Mutations in a minibinder designed against SepF

The target was the cell division protein SepF from Marinitenerispora sediminis.

Target sequence: MSITDAESLNSYHTLSQGDPAIRLTKALRYSPHDYQSAVSEISIRYREGRVISIDLSKMNPHQASRLVDFCSGMAAGSHGWIYRITDHAIIITPQG

Starting binder sequence: SSLEDVRRLKRLLAEAKRLYAKLKKRGKPEDKWDIQRLALIIRVGEVVERYLAEAKAEAGDKMSEEEIAELLKEEIDNAIALMIEVIEHVKKNQ

In silico complex, binder last:
Amino acid sequence: MSITDAESLNSYHTLSQGDPAIRLTKALRYSPHDYQSAVSEISIRYREGRVISIDLSKMNPHQASRLVDFCSGMAAGSHGWIYRITDHAIIITPQG
Amino acid sequence: SSLEDVRRLKRLLAEAKRLYAKLKKRGKPEDKWDIQRLALIIRVGEVVERYLAEAKAEAGDKMSEEEIAELLKEEIDNAIALMIEVIEHVKKNQ
Repeated sequence: MSITDAESLNSYHTLSQGDPAIRLTKALRYSPHDYQSAVSEISIRYREGRVISIDLSKMNPHQASRLVDFCSGMAAGSHGWIYRITDHAIIITPQG
Repeated sequence: SSLEDVRRLKRLLAEAKRLYAKLKKRGKPEDKWDIQRLALIIRVGEVVERYLAEAKAEAGDKMSEEEIAELLKEEIDNAIALMIEVIEHVKKNQ
């Protein structure tokens, strides 16, 4: 394994800030049905520092899209991270 | 039961590894992100297997395998949910 390029160093820094796989095993799973209650619940847990894994499959597509936009804005404004696993799953991670 | 969930985790992990190997061998550029999704859930599954092994070693014969699985129920459930999501996504994109 070569650890000499910028991509290798970035991967190494990610591991030192917390293994994403370890964080995902400890995530709070949430399967919202509607936008308003989801915004409220996600905001509370995110501000508590929780990693949240969100299953979008029970929301209609319009509300799911709105929720993704909300989560993206919250992460951007707070220097957190949002990761879209699939069309039906996102993960939001507050700054550690 | 929690033991049944551990067996399910192991089956999903094996399927993820099979899909990963299949896509890596095909070498199509459009599969790059699905390969990375599979690598992530494989690592998640392996982390949970490590937790199970560590808990078993610490408990010795003081806890049954069912009790150990129940102790780690949340980690197992999180891994299973994520694995199903990724595996179904990859299979749809075939």

All structures and binding changes described here were predicted by computer, and none was measured in the laboratory.

Mutant 1. Changing Val86 to Tyr in the binder's third helix was predicted to diminish binding sharply. In the parent, the best design so far, this valine only grazed target Ile85 and Thr86. The mutant could not be placed reliably on the target, which suggests that a large aromatic ring had too little room here.

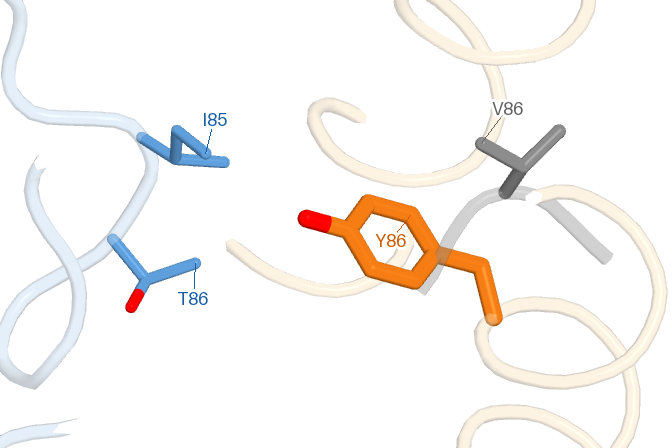
Val86 to Tyr beside target Ile85 and Thr86, with the old side chain gray, the new one orange and target residues blue. In every panel, a dashed line is a polar contact in that particular model; the description keeps to bonds found in a majority of the models.

Mutant 2. With Asn78 to Leu, also in the third helix, predicted binding was reduced. The asparagine had rested against target Thr25 and Arg29 and hydrogen-bonded to Arg29 and the backbone of Thr25 and Ala27. Leucine touched the same residues but had no polar group to bond with them. Binder Tyr51 gained a hydrogen bond to target Thr25, and binder Glu75 moved its packing from Thr25 to Lys26, but these adjustments apparently did not compensate.

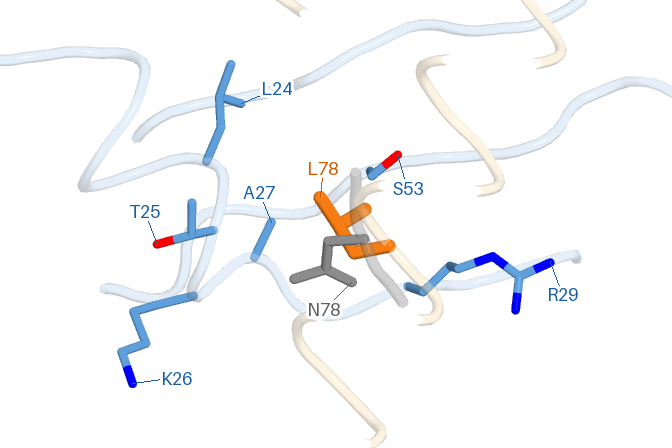
Asn78 to Leu, with target Thr25, Ala27 and Arg29.

Mutant 3. The Asn78 to Ser mutant was predicted to bind more weakly than the parent. Serine still touched target Thr25 and bonded to the backbone of Ala27, but lost the bonds to Arg29 and the Thr25 backbone. Binder Tyr51 also came away from Thr25. Polarity alone therefore seemed insufficient at position 78.

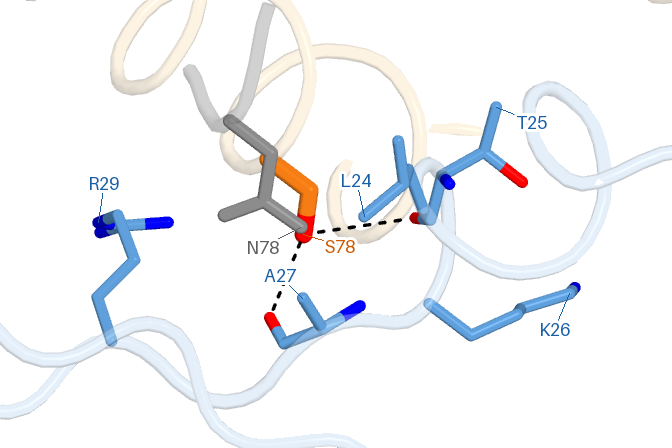
Asn78 to Ser, with target Thr25, Ala27 and Arg29.

Mutant 4. Val44 to Tyr, in the binder's second helix, greatly reduced predicted binding. Valine had nestled against Ala21 and Leu24, a nonpolar patch on a target helix. With tyrosine, no dependable binding arrangement emerged. The ring may have been too bulky for the helices to stay close.

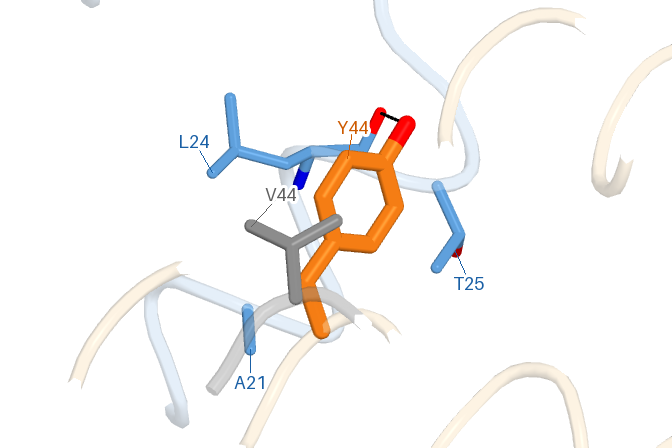
Val44 to Tyr, with target Ala21, Leu24 and Thr25.

Mutant 5. After mutation of Arg37 to Met in the second helix, predicted binding was essentially unchanged. Arginine had donated a hydrogen bond to the backbone of Ile85 in a target strand, whereas methionine lay against that residue. Either the nonpolar contact replaced the bond, or the bond had contributed little.

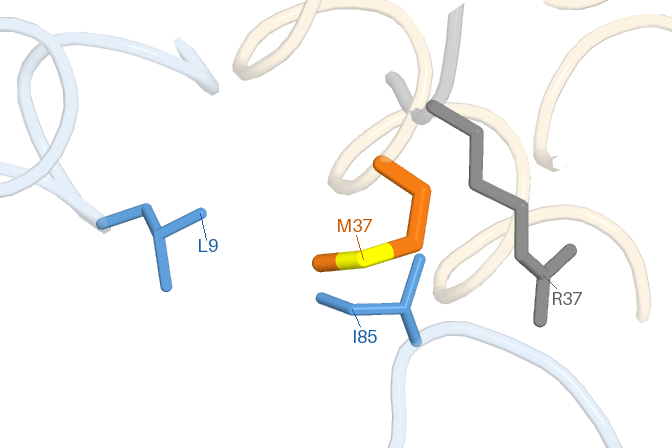
Arg37 to Met, with target Leu9 and Ile85.

Mutant 6. Asn78 to His was predicted to weaken binding severely. The modelled complex was too uncertain to show what became of the parent's bonds to target Thr25, Ala27 and Arg29. Histidine can form hydrogen bonds, but its larger, rigid ring probably could not present them in the space occupied by the amide.

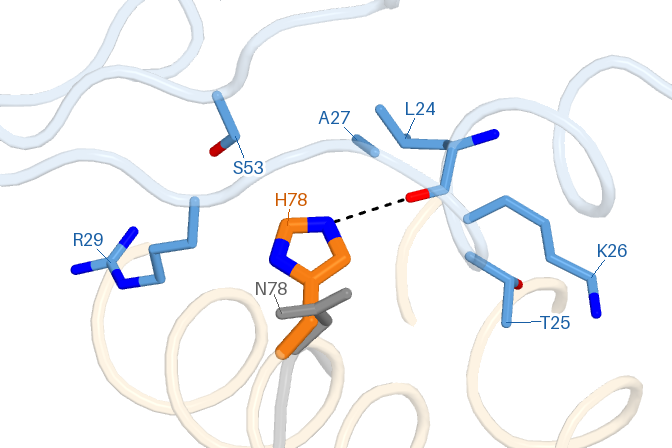
Asn78 to His, with target Thr25, Ala27 and Arg29.

Mutant 7. The Val44 to Glu mutant was predicted to bind far more weakly, and its position on the target was unresolved. Glutamate would have brought a charge against target Ala21 and Leu24, whose side chains could not repay the cost of shedding its water. Together with the tyrosine result, this suggested a need for a compact, nonpolar residue.

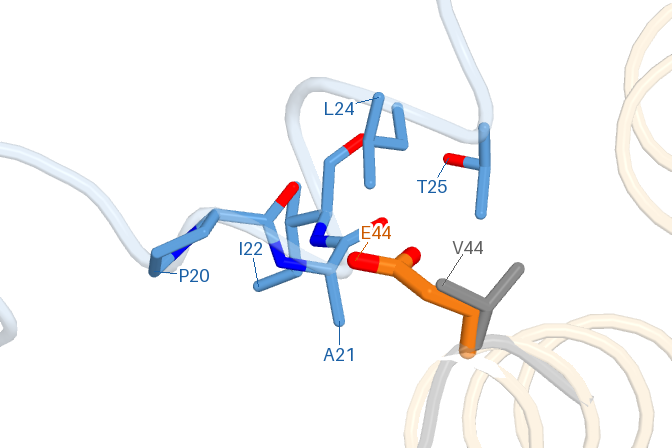
Val44 to Glu, overlaid on the parent's pose, with target Ala21, Leu24 and Thr25.

Mutant 8. Arg37 to Gln left predicted binding about the same. Glutamine gave up the bond to the backbone of target Ile85 and merely brushed Arg84 and Ile85. Since both glutamine and methionine were tolerated, neither that bond nor the positive charge appeared essential, and the parent kept its arginine.

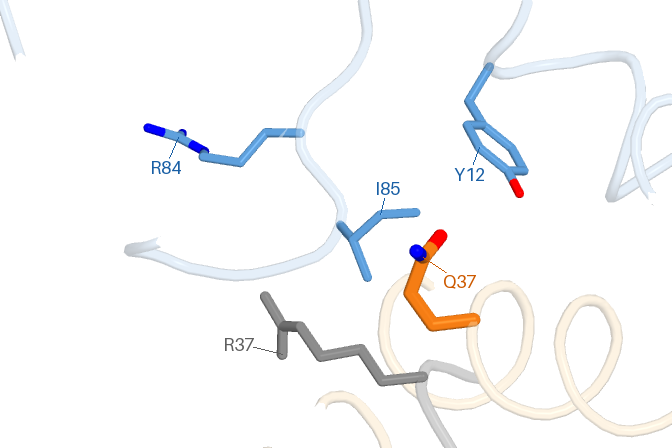
Arg37 to Gln, with target Arg84 and Ile85.

Mutant 9. His89 to Gln, near the end of the third helix, was predicted to boost binding. Histidine had simply leaned on target Thr86. Glutamine preserved that contact and added a hydrogen bond to the backbone of Asp87 in the adjoining target loop, which its flexible side chain may have reached more easily. This mutant became the parent.

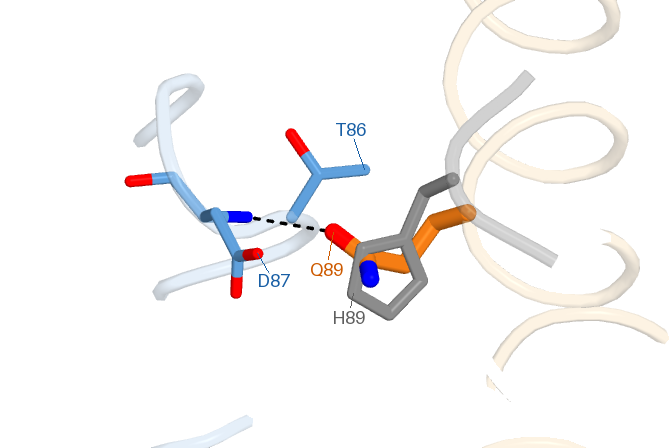
His89 to Gln, with target Thr86 and Asp87.

Mutant 10. Predicted binding fell steeply when Glu85, in the binder's third helix, was changed to Tyr. The glutamate had hydrogen-bonded to target Thr86 and His88 and rested on His88, although it also lay near the like charge of Asp55. Tyrosine removed the charge but yielded no credible complex, perhaps because its stiff ring could not fit beside the target loop.

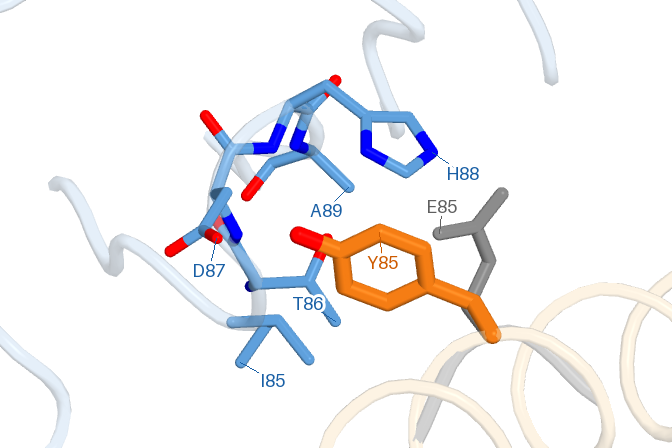
Glu85 to Tyr, overlaid on the parent's pose, with target Thr86, His88 and Ala89.

Mutant 11. Arg43 to Phe, in the second helix, was predicted to diminish binding greatly. Arginine had formed a salt bridge with target Asp19 while lying against Ala21. Phenylalanine could not pair with the acid, and the mutant had no well-defined placement. The lost charge, the ring's shape or both may have been responsible.

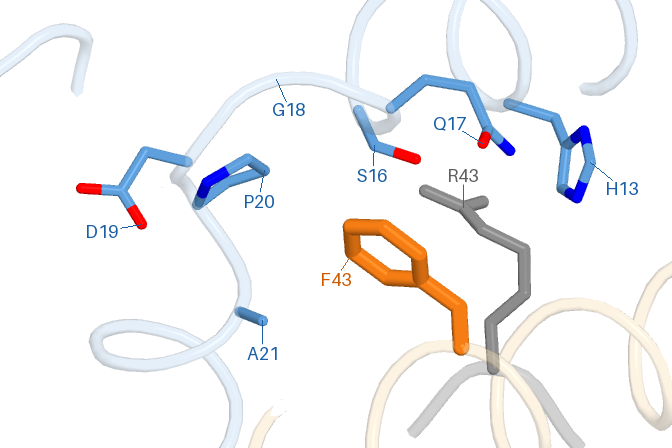
Arg43 to Phe, with target His13, Asp19 and Ala21.

Mutant 12. With Asn78 to Thr, predicted binding was little changed. Of asparagine's contacts, threonine retained only the hydrogen bond to target Arg29. The binder shifted, bringing its Val86 against target Ile85 and breaking a salt bridge between its Glu74 and target Arg50. Leucine and serine had both lost the Arg29 bond, so keeping it may have mattered, though the shift complicated the comparison. Asn78 stayed in the parent.

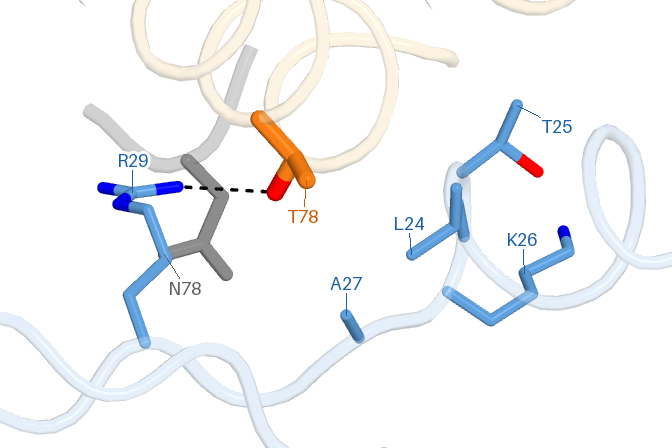
Asn78 to Thr, with target Thr25, Ala27 and Arg29.

Mutant 13. Mutating Glu75 to Ile in the third helix markedly reduced predicted binding. Glutamate had touched target Thr25 and formed a salt bridge with Lys26. Isoleucine kept only the Thr25 contact, and the binder moved so that its Val47, Val48 and Tyr51 all left that threonine. The salt bridge may thus have helped hold the neighbouring nonpolar surface in place.

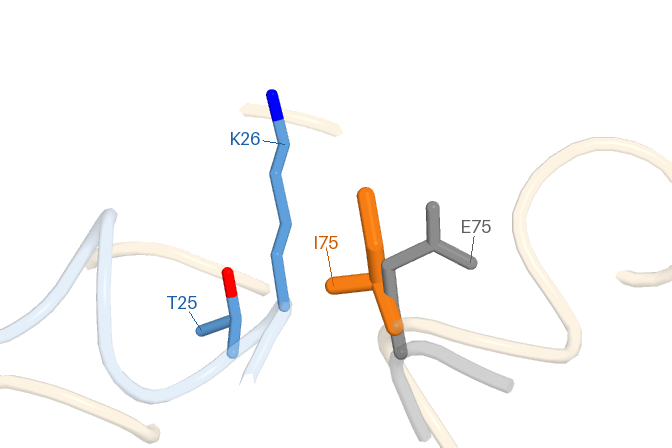
Glu75 to Ile, with target Thr25 and Lys26.

Mutant 14. The Glu85 to Met mutant was predicted to bind more tightly. Methionine gave up the hydrogen bonds to target Thr86 and His88 and settled against Ala89, while binder Val86 came to rest on target Ile85. It also removed the negative charge near target Asp55. Tyrosine had done so too, so the benefit probably depended on a slender, flexible side chain as well. The mutant, carrying Met85 and Gln89, became the parent.

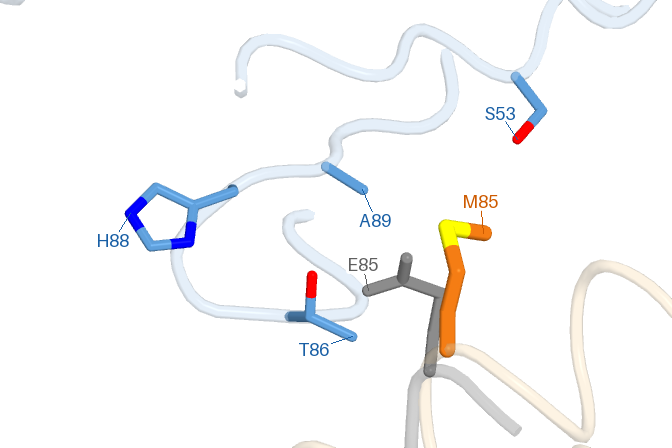
Glu85 to Met, with target Thr86, His88 and Ala89.

Mutant 15. Gln89 to Leu caused a large drop in predicted binding. In this parent, glutamine touched target Thr86 and Asp87 and hydrogen-bonded to both the backbone and side chain of Asp87. Leucine retained only the Thr86 contact. Binder Tyr51 also parted from target Thr25, and binder Val86 from target Ile85. As with the earlier replacement of histidine, the result pointed to the value of bonding to Asp87.

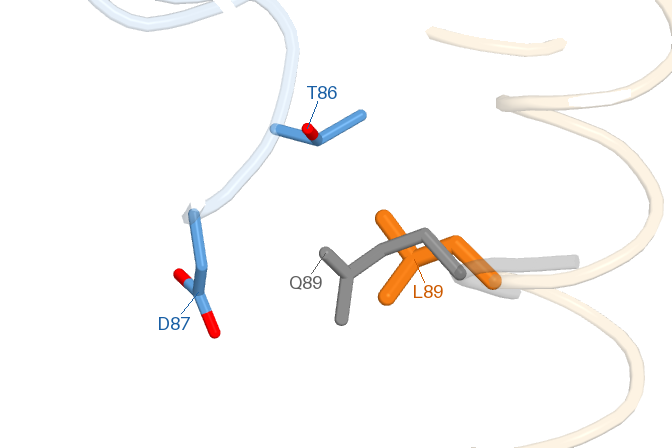
Gln89 to Leu, with target Thr86 and Asp87.

Mutant 16. With Leu71 to Glu, in the third helix, predicted binding was improved. Neither side chain made a persistent contact with the target, so the contacts did not explain the gain. The mutation was carried forward.

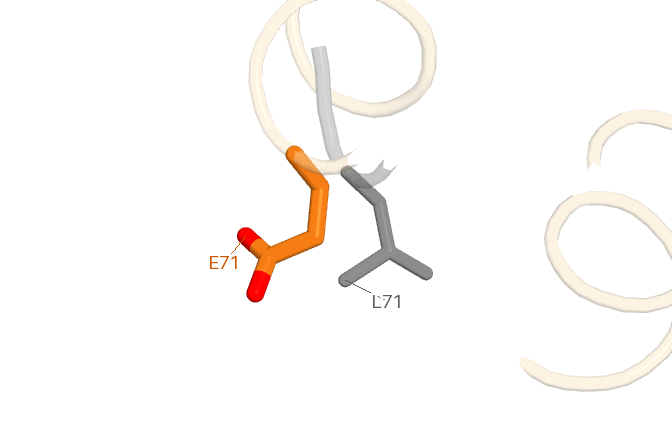
Leu71 to Glu, with no target residue near enough to be drawn.

Mutant 16 was the best design overall. It combined His89 to Gln, Glu85 to Met and Leu71 to Glu, and was predicted to bind far more tightly than the starting design, with a confidently modelled interface.

Final binder sequence: SSLEDVRRLKRLLAEAKRLYAKLKKRGKPEDKWDIQRLALIIRVGEVVERYLAEAKAEAGDKMSEEEIAEELKEEIDNAIALMIMVIEQVKKNQ

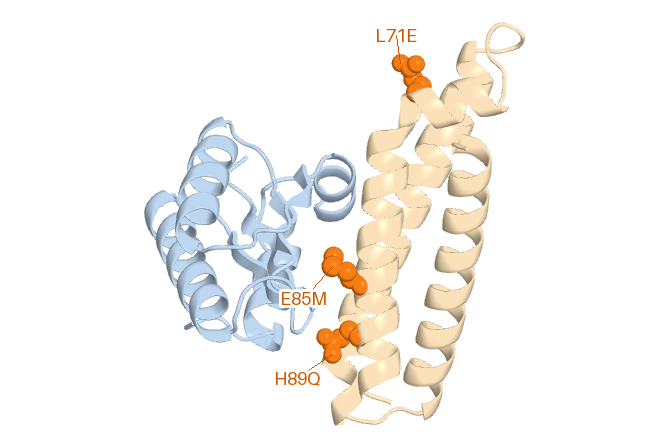
The final complex, with the target pale blue, the binder pale orange and the side chains that differ from the start as orange spheres.

Against the target helix spanning Ala21 to Lys26, the predictions favored a close nonpolar fit supported by polar contacts. Binder Leu40, Val44, Val47, Val48 and Leu82 covered target Ala21, Ile22, Leu24 and Thr25. Of these binder positions only 44 was varied, and compact valine outperformed both a ring and a charge. Nearby, the predictions favored an acid at 75 to pair with target Lys26, and asparagine or threonine at 78 to bond with Arg29. Arginine was preferred to phenylalanine at 43, although its partner in the final model was target His13 rather than Asp19.

Along target Ile85 to Ala89, the predictions favored flexible, nonpolar methionine at binder position 85, small valine at 86 and a glutamine at 89 able to bond with Asp87. Position 37 was permissive, and glutamate was preferred at 71 for reasons that remained unclear. The changes to avoid, by these predictions, were aromatic rings at 43, 44, 78, 85 and 86, a negative charge at 44, serine at 78, and aliphatic replacements for the polar residues at 75, 78 and 89.